The target is a DUF4412 domain-containing protein from Chitinophagaceae.

Target sequence: MKIRSLILLTLLPAAINAYAQKPFTEGTITYKVKVEAAGKKVSEGTYTFIIKGGQVRKELQMSNGYNYALLMNCNSNTIYSLQNHNGKKYAIQLNMDEMRDRQQKYTGATLKGEKNTGKIIAGITAFKGDLAYTDGSHLEIYFTPEWYPDKQLTYERFPGATFLPLAFTYIEDDSHTMYMEAETVSVAPVENAVFRVPNEYKIITNAEYKQLSR

Starting binder sequence: MLDFDFKDLDVDDPQRLFWMILKLYAKAFEAGESFDEVDDIVDEIYKKANEENRAILLLMLKFNYAYEDDLDEEEEKYFKELSKKLSEFAKK

Predicted structure:
Amino acid sequence: MKIRSLILLTLLPAAINAYAQKPFTEGTITYKVKVEAAGKKVSEGTYTFIIKGGQVRKELQMSNGYNYALLMNCNSNTIYSLQNHNGKKYAIQLNMDEMRDRQQKYTGATLKGEKNTGKIIAGITAFKGDLAYTDGSHLEIYFTPEWYPDKQLTYERFPGATFLPLAFTYIEDDSHTMYMEAETVSVAPVENAVFRVPNEYKIITNAEYKQLSR
Amino acid sequence: MLDFDFKDLDVDDPQRLFWMILKLYAKAFEAGESFDEVDDIVDEIYKKANEENRAILLLMLKFNYAYEDDLDEEEEKYFKELSKKLSEFAKK
């Protein structure tokens, strides 16, 4: 009786919070990627977003073999772009402040017209909304309010989000549209090795990398 | 004067295509030349690329943070023009 009453009391404060959001500070989100041109699928792949504390790995893997990865560490203020250049692998040291500056145009966005769709994405009940950016542009987004991402580490287009993106258009221009839809969302522990530059990559500065292109 | 052999356009590697295009524009810019000849070469490269590789070239343009980082004023003008041309080219 005491144990059951104590458990009930500890659960009541959590139930009072209308959105008992969970921080997404360690885990993995895998998005299916589809690229369309003229309404026709021309490419597909996977975008993987891996987080542990102040560490992020962003990884794009396309079906034709193209890959891209970004390693970020907010604790040491370091960032590496993992690139292939003429068959050689480089880890290019970038400036974290300049990366954050490129994302500033997405700050101050407001989410409007939220609706529980009943649609299931990655095993999660999806809400749908319209994300209005300060430049007047809009983005239709499927999301869950159950999670909120680490404020230090943001999705490129969603700085300061109080929700977890599940499906959205990542790139849209006159000729191509890149869609993302979550396939899995996992809060399983992440190995620290995921955030290290692989041994086959030569670490160089951005200036050295630009000299390779000249 | 650009030294480019169209016989070498059989490129299945979109990263090679991207860097080749950047190098062509960089050479014309450093020589103080218009981009007209490079535009013609890039049109032929893009025309030979399949639809998936064309899409990947656009993705590389959008994700090439390394090349955009630490630009001086002159490099910023050059990269802005290059990005604009590649985006216009991609609409073909």

All structures and binding outcomes here were computed, and none was measured in an assay.

## Variant 1

E52D/K91R changed the starting binder at E52 in helix 3, which hydrogen-bonded to target S43 and S63, and K91 in helix 4, which formed a salt bridge with target D174. The predicted interaction was weaker than the parent's, and no reliable pose emerged. Both charges were preserved, so reach or shape may have mattered. The starting design remained the parent.

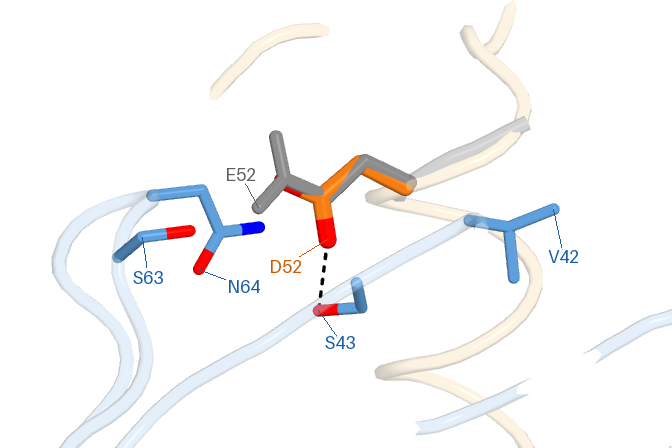
E52D beside target V42, S43, S63 and N64, with the old side chain gray, the new one orange and target residues blue. Each close-up shows one of several predicted models, with close polar atoms joined by dashes; only those that persist from model to model count as bonds in the text.

## Variant 2

L59E/Y65F/A66P altered helix 3, where L59 lay against target M62 and M178, Y65 hydrogen-bonded to target E156, and the A66 backbone bonded to target N206. Predicted affinity fell sharply, and the binder could not be placed with confidence. A charge among methionines, a lost hydroxyl and a proline in a helix were all plausible causes.

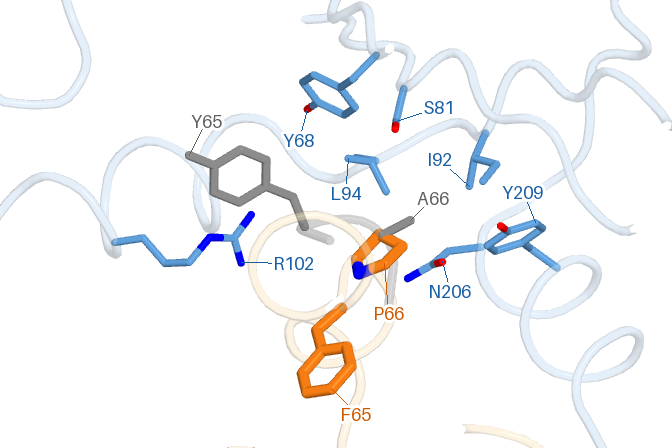
Y65F and A66P laid onto the parent's pose, near target Y68, R102, N206 and Y209.

## Variant 3

R16F/E30I/E75L replaced charged binder residues with hydrophobic ones. E30 in helix 1 formed a salt bridge with target R214, while R16 and E75 only grazed target N86 and K210. Modelled binding got much worse, with no dependable pose. Removing acids near the target's basic residues may have contributed.

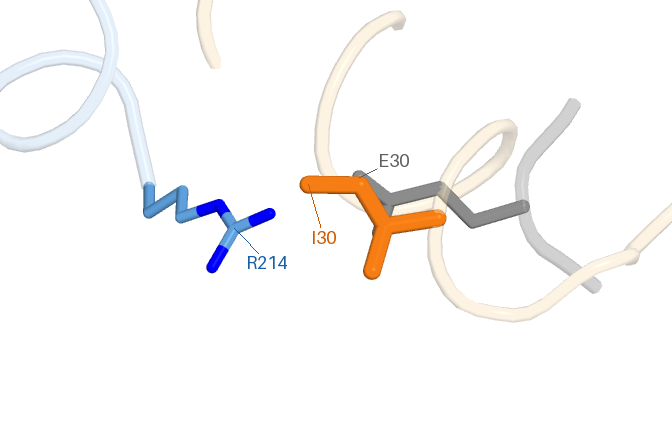
E30I beside target R214.

## Variant 4

In P14R/L59M/K62R, binder P14 had skimmed target N64 and Y66, L59 had rested on target M62 and M178, and K62 on target I171. This binder was predicted to bind far more weakly than the parent. Its placement was uncertain, and no single edit could be blamed.

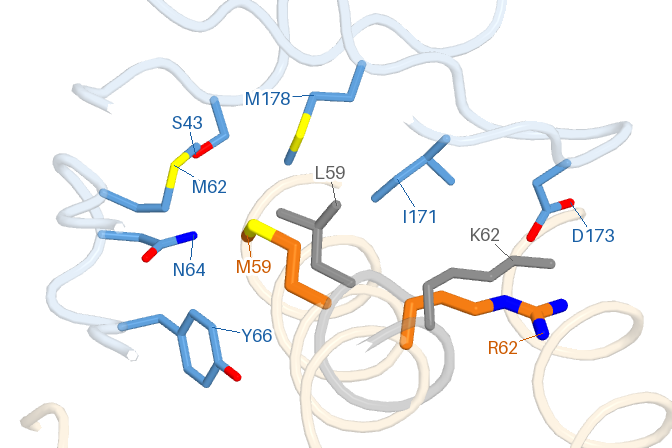
L59M and K62R near target M62, I171, D173 and M178.

## Variant 5

E68M changed a residue in the loop after helix 3 that made only glancing contact with target R102. The binder bearing it outperformed the parent in the prediction. M68 settled against target Y209, and the backbones of binder M68 and A66 hydrogen-bonded to target R102. Binder Y67 picked up target Y68 and L70, while binder Y65 let go of target Y68, M99 and R102.

Methionine probably suited the aromatic surface better than glutamate, although the local rearrangement may have mattered as much. This variant became the parent.

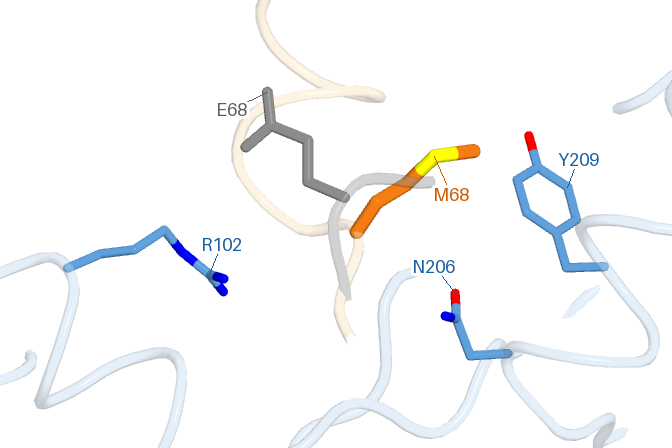
E68M with target R102, N206 and Y209.

## Variant 6

E51I/L71E edited binder E51, which leaned on target V42 from helix 3, and loop residue L71, which brushed target K210. Predicted binding was judged far worse, and no convincing pose was found. Those modest contacts did not explain so large a loss.

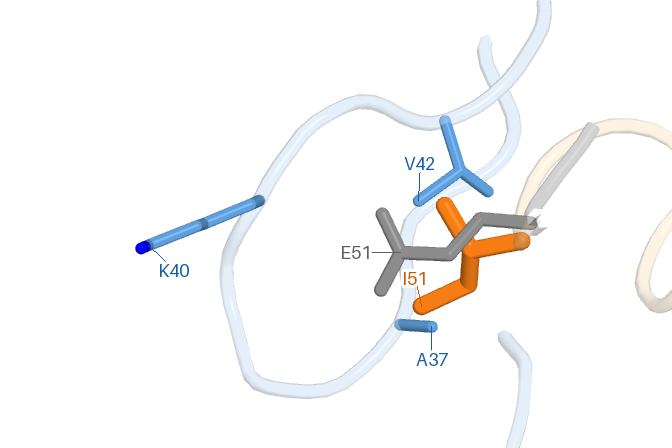
E51I near target A37, K40 and V42.

## Variant 7

K23Q/K62F/D69N removed charges from the binder. K23 lay along target R214, K62 paired with target D173, and D69 hydrogen-bonded to target N95, N206 and K210 while sitting close to the like-charged target E98. The modelled interaction was much weaker than the parent's and the pose unresolved. Any relief of repulsion may have been outweighed by losing the salt bridge or disturbing the loop's hydrogen bonds.

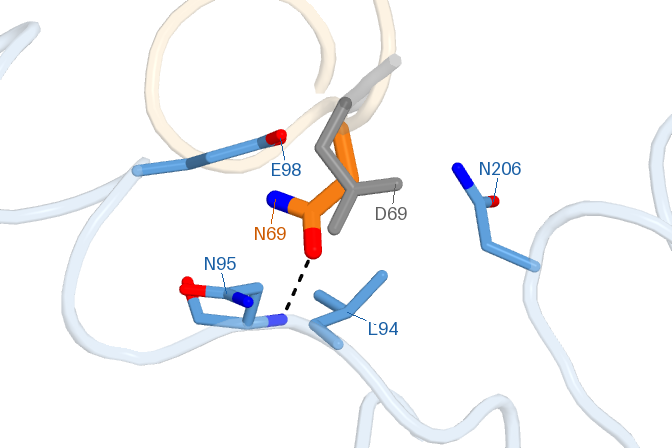
D69N among target L94, N95, E98 and N206.

## Variant 8

Before Q15L/E52N/L71Y, binder Q15 hydrogen-bonded to the backbone of target G65, E52 bonded to target S43 and S63, and L71 just reached target K210. Computed affinity dropped steeply, leaving no trustworthy pose. Leucine cannot make glutamine's side-chain hydrogen bond, and asparagine is shorter than glutamate, but the effects could not be separated.

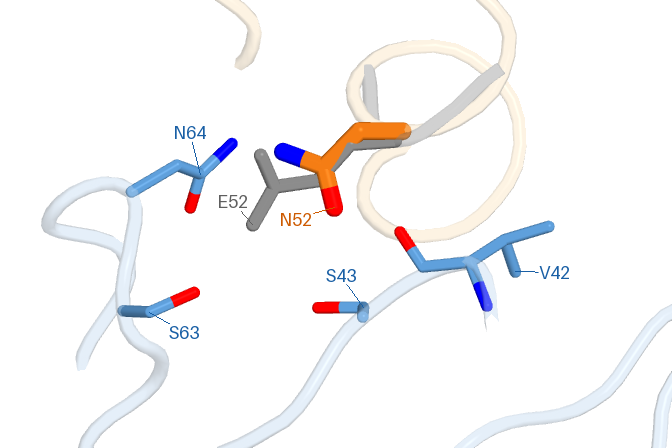
E52N laid onto the parent's pose, beside target V42, S43, S63 and N64.

## Variant 9

L71N alone made a binder loop residue polar, where leucine had only fleeting contact with target K210. Predicted binding got much worse, and docking became unreliable. So slight a contact hardly accounted for this; perhaps leucine helped hold the binder's own loop in shape.

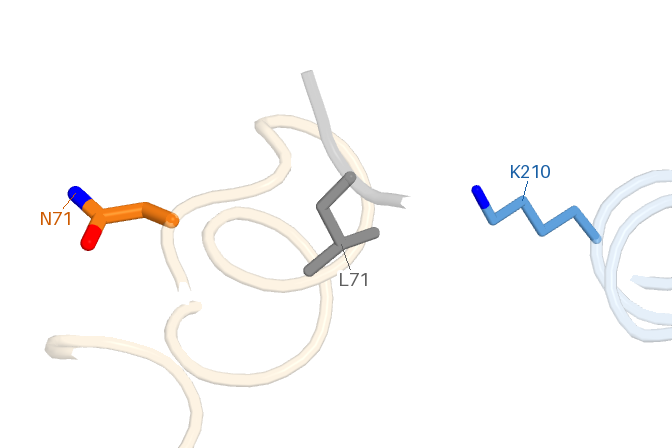
L71N laid onto the parent's pose, near target K210.

## Variant 10

E51F put an aromatic ring where the binder's glutamate had rested against target V42. This binder was predicted to bind about as strongly as the parent. F51 kept that contact and binder A55 joined it, while binder I56 lost target M62. The position apparently did not require a charge, but the parent was retained.

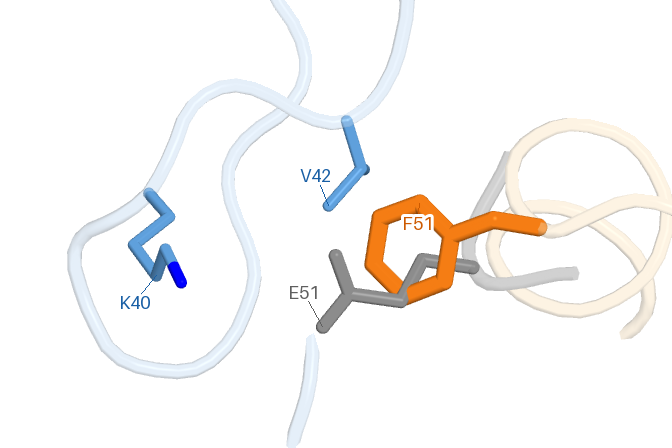
E51F beside target K40 and V42.

## Variant 11

M60P/L71E changed binder M60, which lay against target Y66 from helix 3, and L71, at the fringe of target K210. The binder underperformed the parent in the calculation. P60 still touched target Y66, but E71 sat near the like-charged target E98, and binder D69 lost its bond to the target N95 backbone. Repulsion or helix strain could have been responsible. A pose survived, so replacing L71 did not always prevent docking.

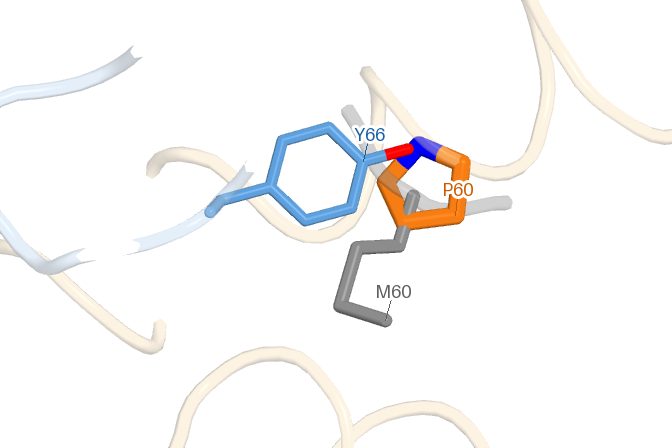
M60P against target Y66.

## Variant 12

Y67F/K91Y edited binder Y67, which nestled among target Y68, L70, L94 and M99 and hydrogen-bonded to target E156, and K91, which lay against target D174 and S175. Predicted binding was judged roughly equivalent. F67 kept most of the hydrophobic contacts but lost target Y68 and E156, while Y91 bonded to the backbone of target D174 and S175. Either both edits were neutral or they offset each other, and neither was carried forward.

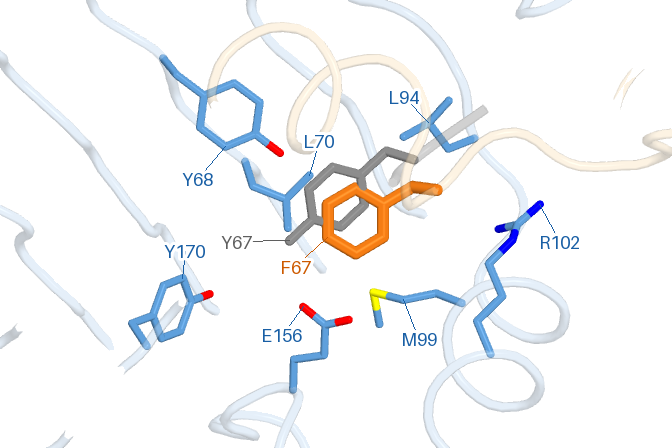
Y67F among target Y68, L70, L94, M99 and E156.

## Variant 13

E52M/L58R changed helix 3 at E52, the hydrogen-bond partner of target S43 and S63, and L58, which touched target H176. The predicted interaction was far weaker than the parent's, with no credible pose. Methionine could not stand in for a carboxylate, consistent with the earlier variants lacking E52, though the new arginine may also have been responsible.

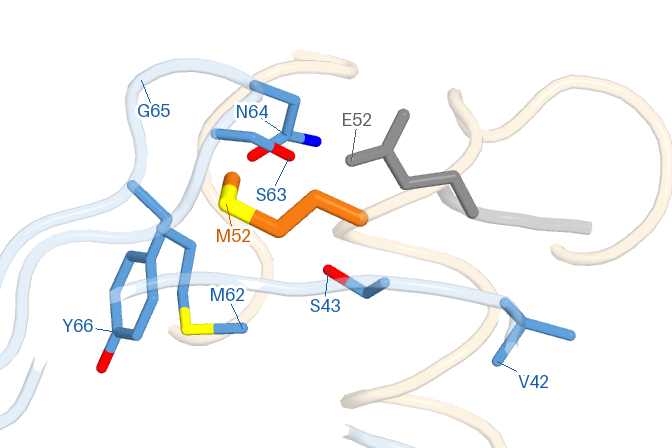
E52M laid onto the parent's pose, near target V42, S43, S63 and N64.

## Variant 14

A26T/I56L altered binder A26 in helix 1, which scarcely reached target S213, and I56 in helix 3, which lay across target M62, N64 and Y66. Predicted affinity moved upward. T26 made firmer contact with target S213, L56 traded target Y66 for S43, and binder Q15 bonded to the backbone of target N67. Slightly more bulk at 26 and different branching at 56 may have improved the fit. Both edits entered the new parent.

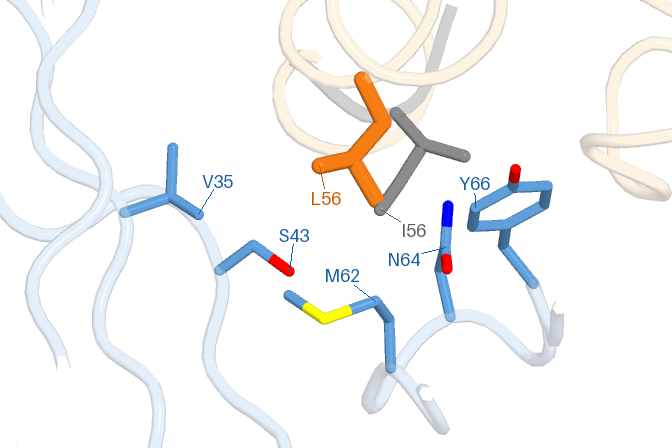
I56L among target V35, S43, M62, N64 and Y66.

## Variant 15

In L22A/A90S/K91Y, binder L22 had no consistent target contact, A90 grazed target H176, and K91 formed a salt bridge with target D174. Modelled binding got worse. None of the new residues held a steady contact, and the salt bridge from binder K62 to target D173 also disappeared. K91Y had been tolerated alongside Y67F, so the other edits or the changed background may have mattered, with L22A possibly loosening the binder's own packing.

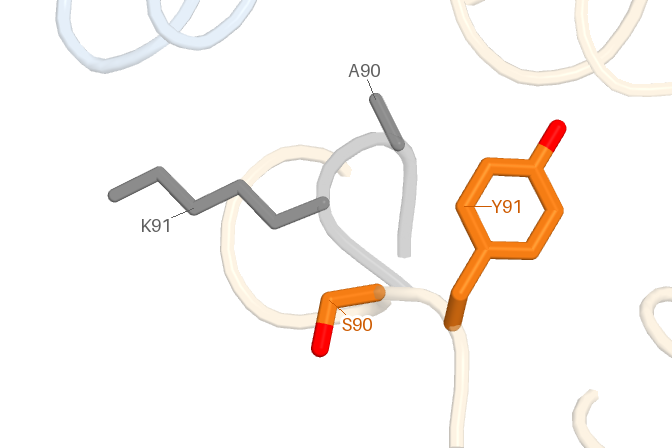
K91Y and A90S with the old binder laid onto the new pose, and no target residue close enough to be drawn.

## Variant 16

L58F enlarged a helix 3 residue that lay just within reach of target D173 and S175. This binder was predicted to bind much more weakly than the parent. F58 engaged target I171, D173 and H176, but binder P14 lost target N64 and Y66, and binder Q15 lost its bond to target N67. The ring may have shifted the binder, though the contacts did not clearly explain the decline.

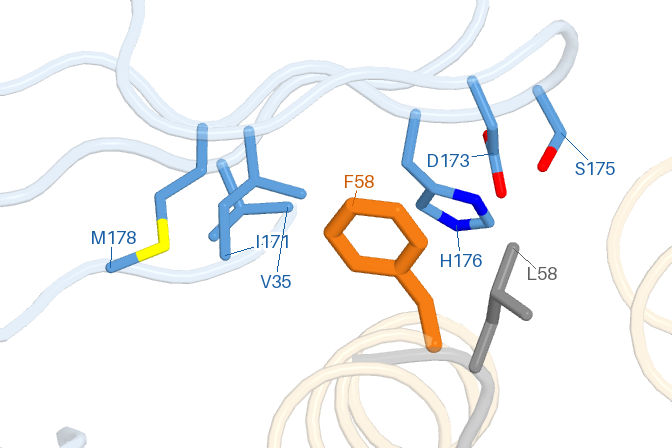
L58F near target V35, I171, D173 and H176.

## Variant 17

E30D/L58F/N64Y combined the same phenylalanine with edits at binder E30, salt-bridged to target R214, and binder N64, hydrogen-bonded to target Y209. In the prediction, this binder outperformed the parent. D30 kept the salt bridge, Y64 lay against target Y209 and hydrogen-bonded to target S213, and F58 reached target V35 and E172 as well as I171, D173 and H176.

The same P14 and Q15 contacts were lost as with L58F alone, so their loss was not decisive in itself. D30, Y64 or both probably supplied the gain or helped accommodate the ring. All three edits were kept.

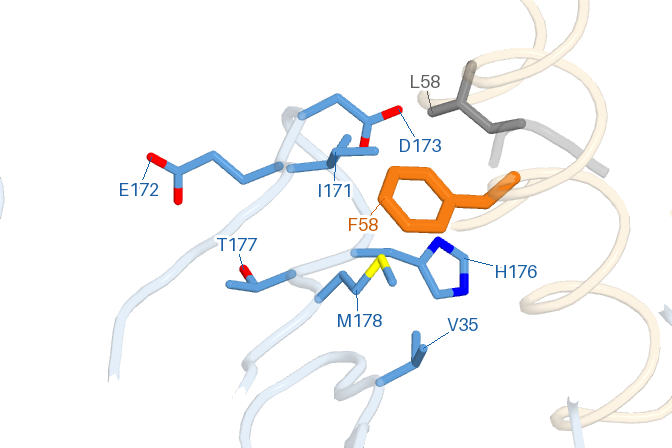
L58F among target V35, I171, E172, D173 and H176.

## The resulting design

The best design overall was variant 17, carrying A26T/E30D/I56L/L58F/N64Y/E68M. Its predicted binding was far better than that of the starting design, and its interface was modelled with confidence.

Final binder sequence: MLDFDFKDLDVDDPQRLFWMILKLYTKAFDAGESFDEVDDIVDEIYKKANEENRALLFLMLKFYYAYMDDLDEEEEKYFKELSKKLSEFAKK

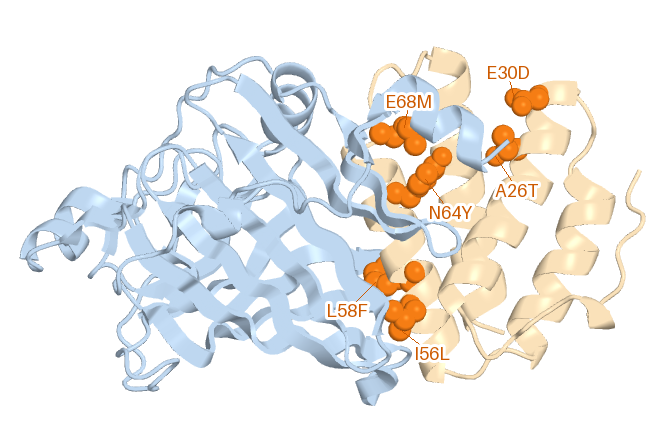
The final complex, with the target pale blue, the binder pale orange and the side chains that differ from the start as orange spheres.

## What this target wants

The predictions favor a hydrophobic face on binder helix 3. L59 and F63 covered the target's strands around M62, Y68, I171 and M178, L56 and M60 met target Y66, and the ring at 67 sat among target L70, L94 and M99. Target Y209 drew large, uncharged partners in binder W19, Y64 and M68, of which only M68 was tested alone.

Around that core, the predictions favor keeping an acid at binder 30 for target R214, lysine at 62 for target D173, and D69 for its hydrogen bonds. They also favor glutamate at 52, although its serine bonds were absent from the final model. These preferences came from combined edits and remain tentative. Position 51 accepted either glutamate or phenylalanine.

The predictions argue against replacing L71, however peripheral it looks, and, less directly, against prolines in helix 3 or a charge at 59. Phenylalanine at 58 was favored only together with D30 and Y64, a reminder that more contact at one position need not improve predicted binding.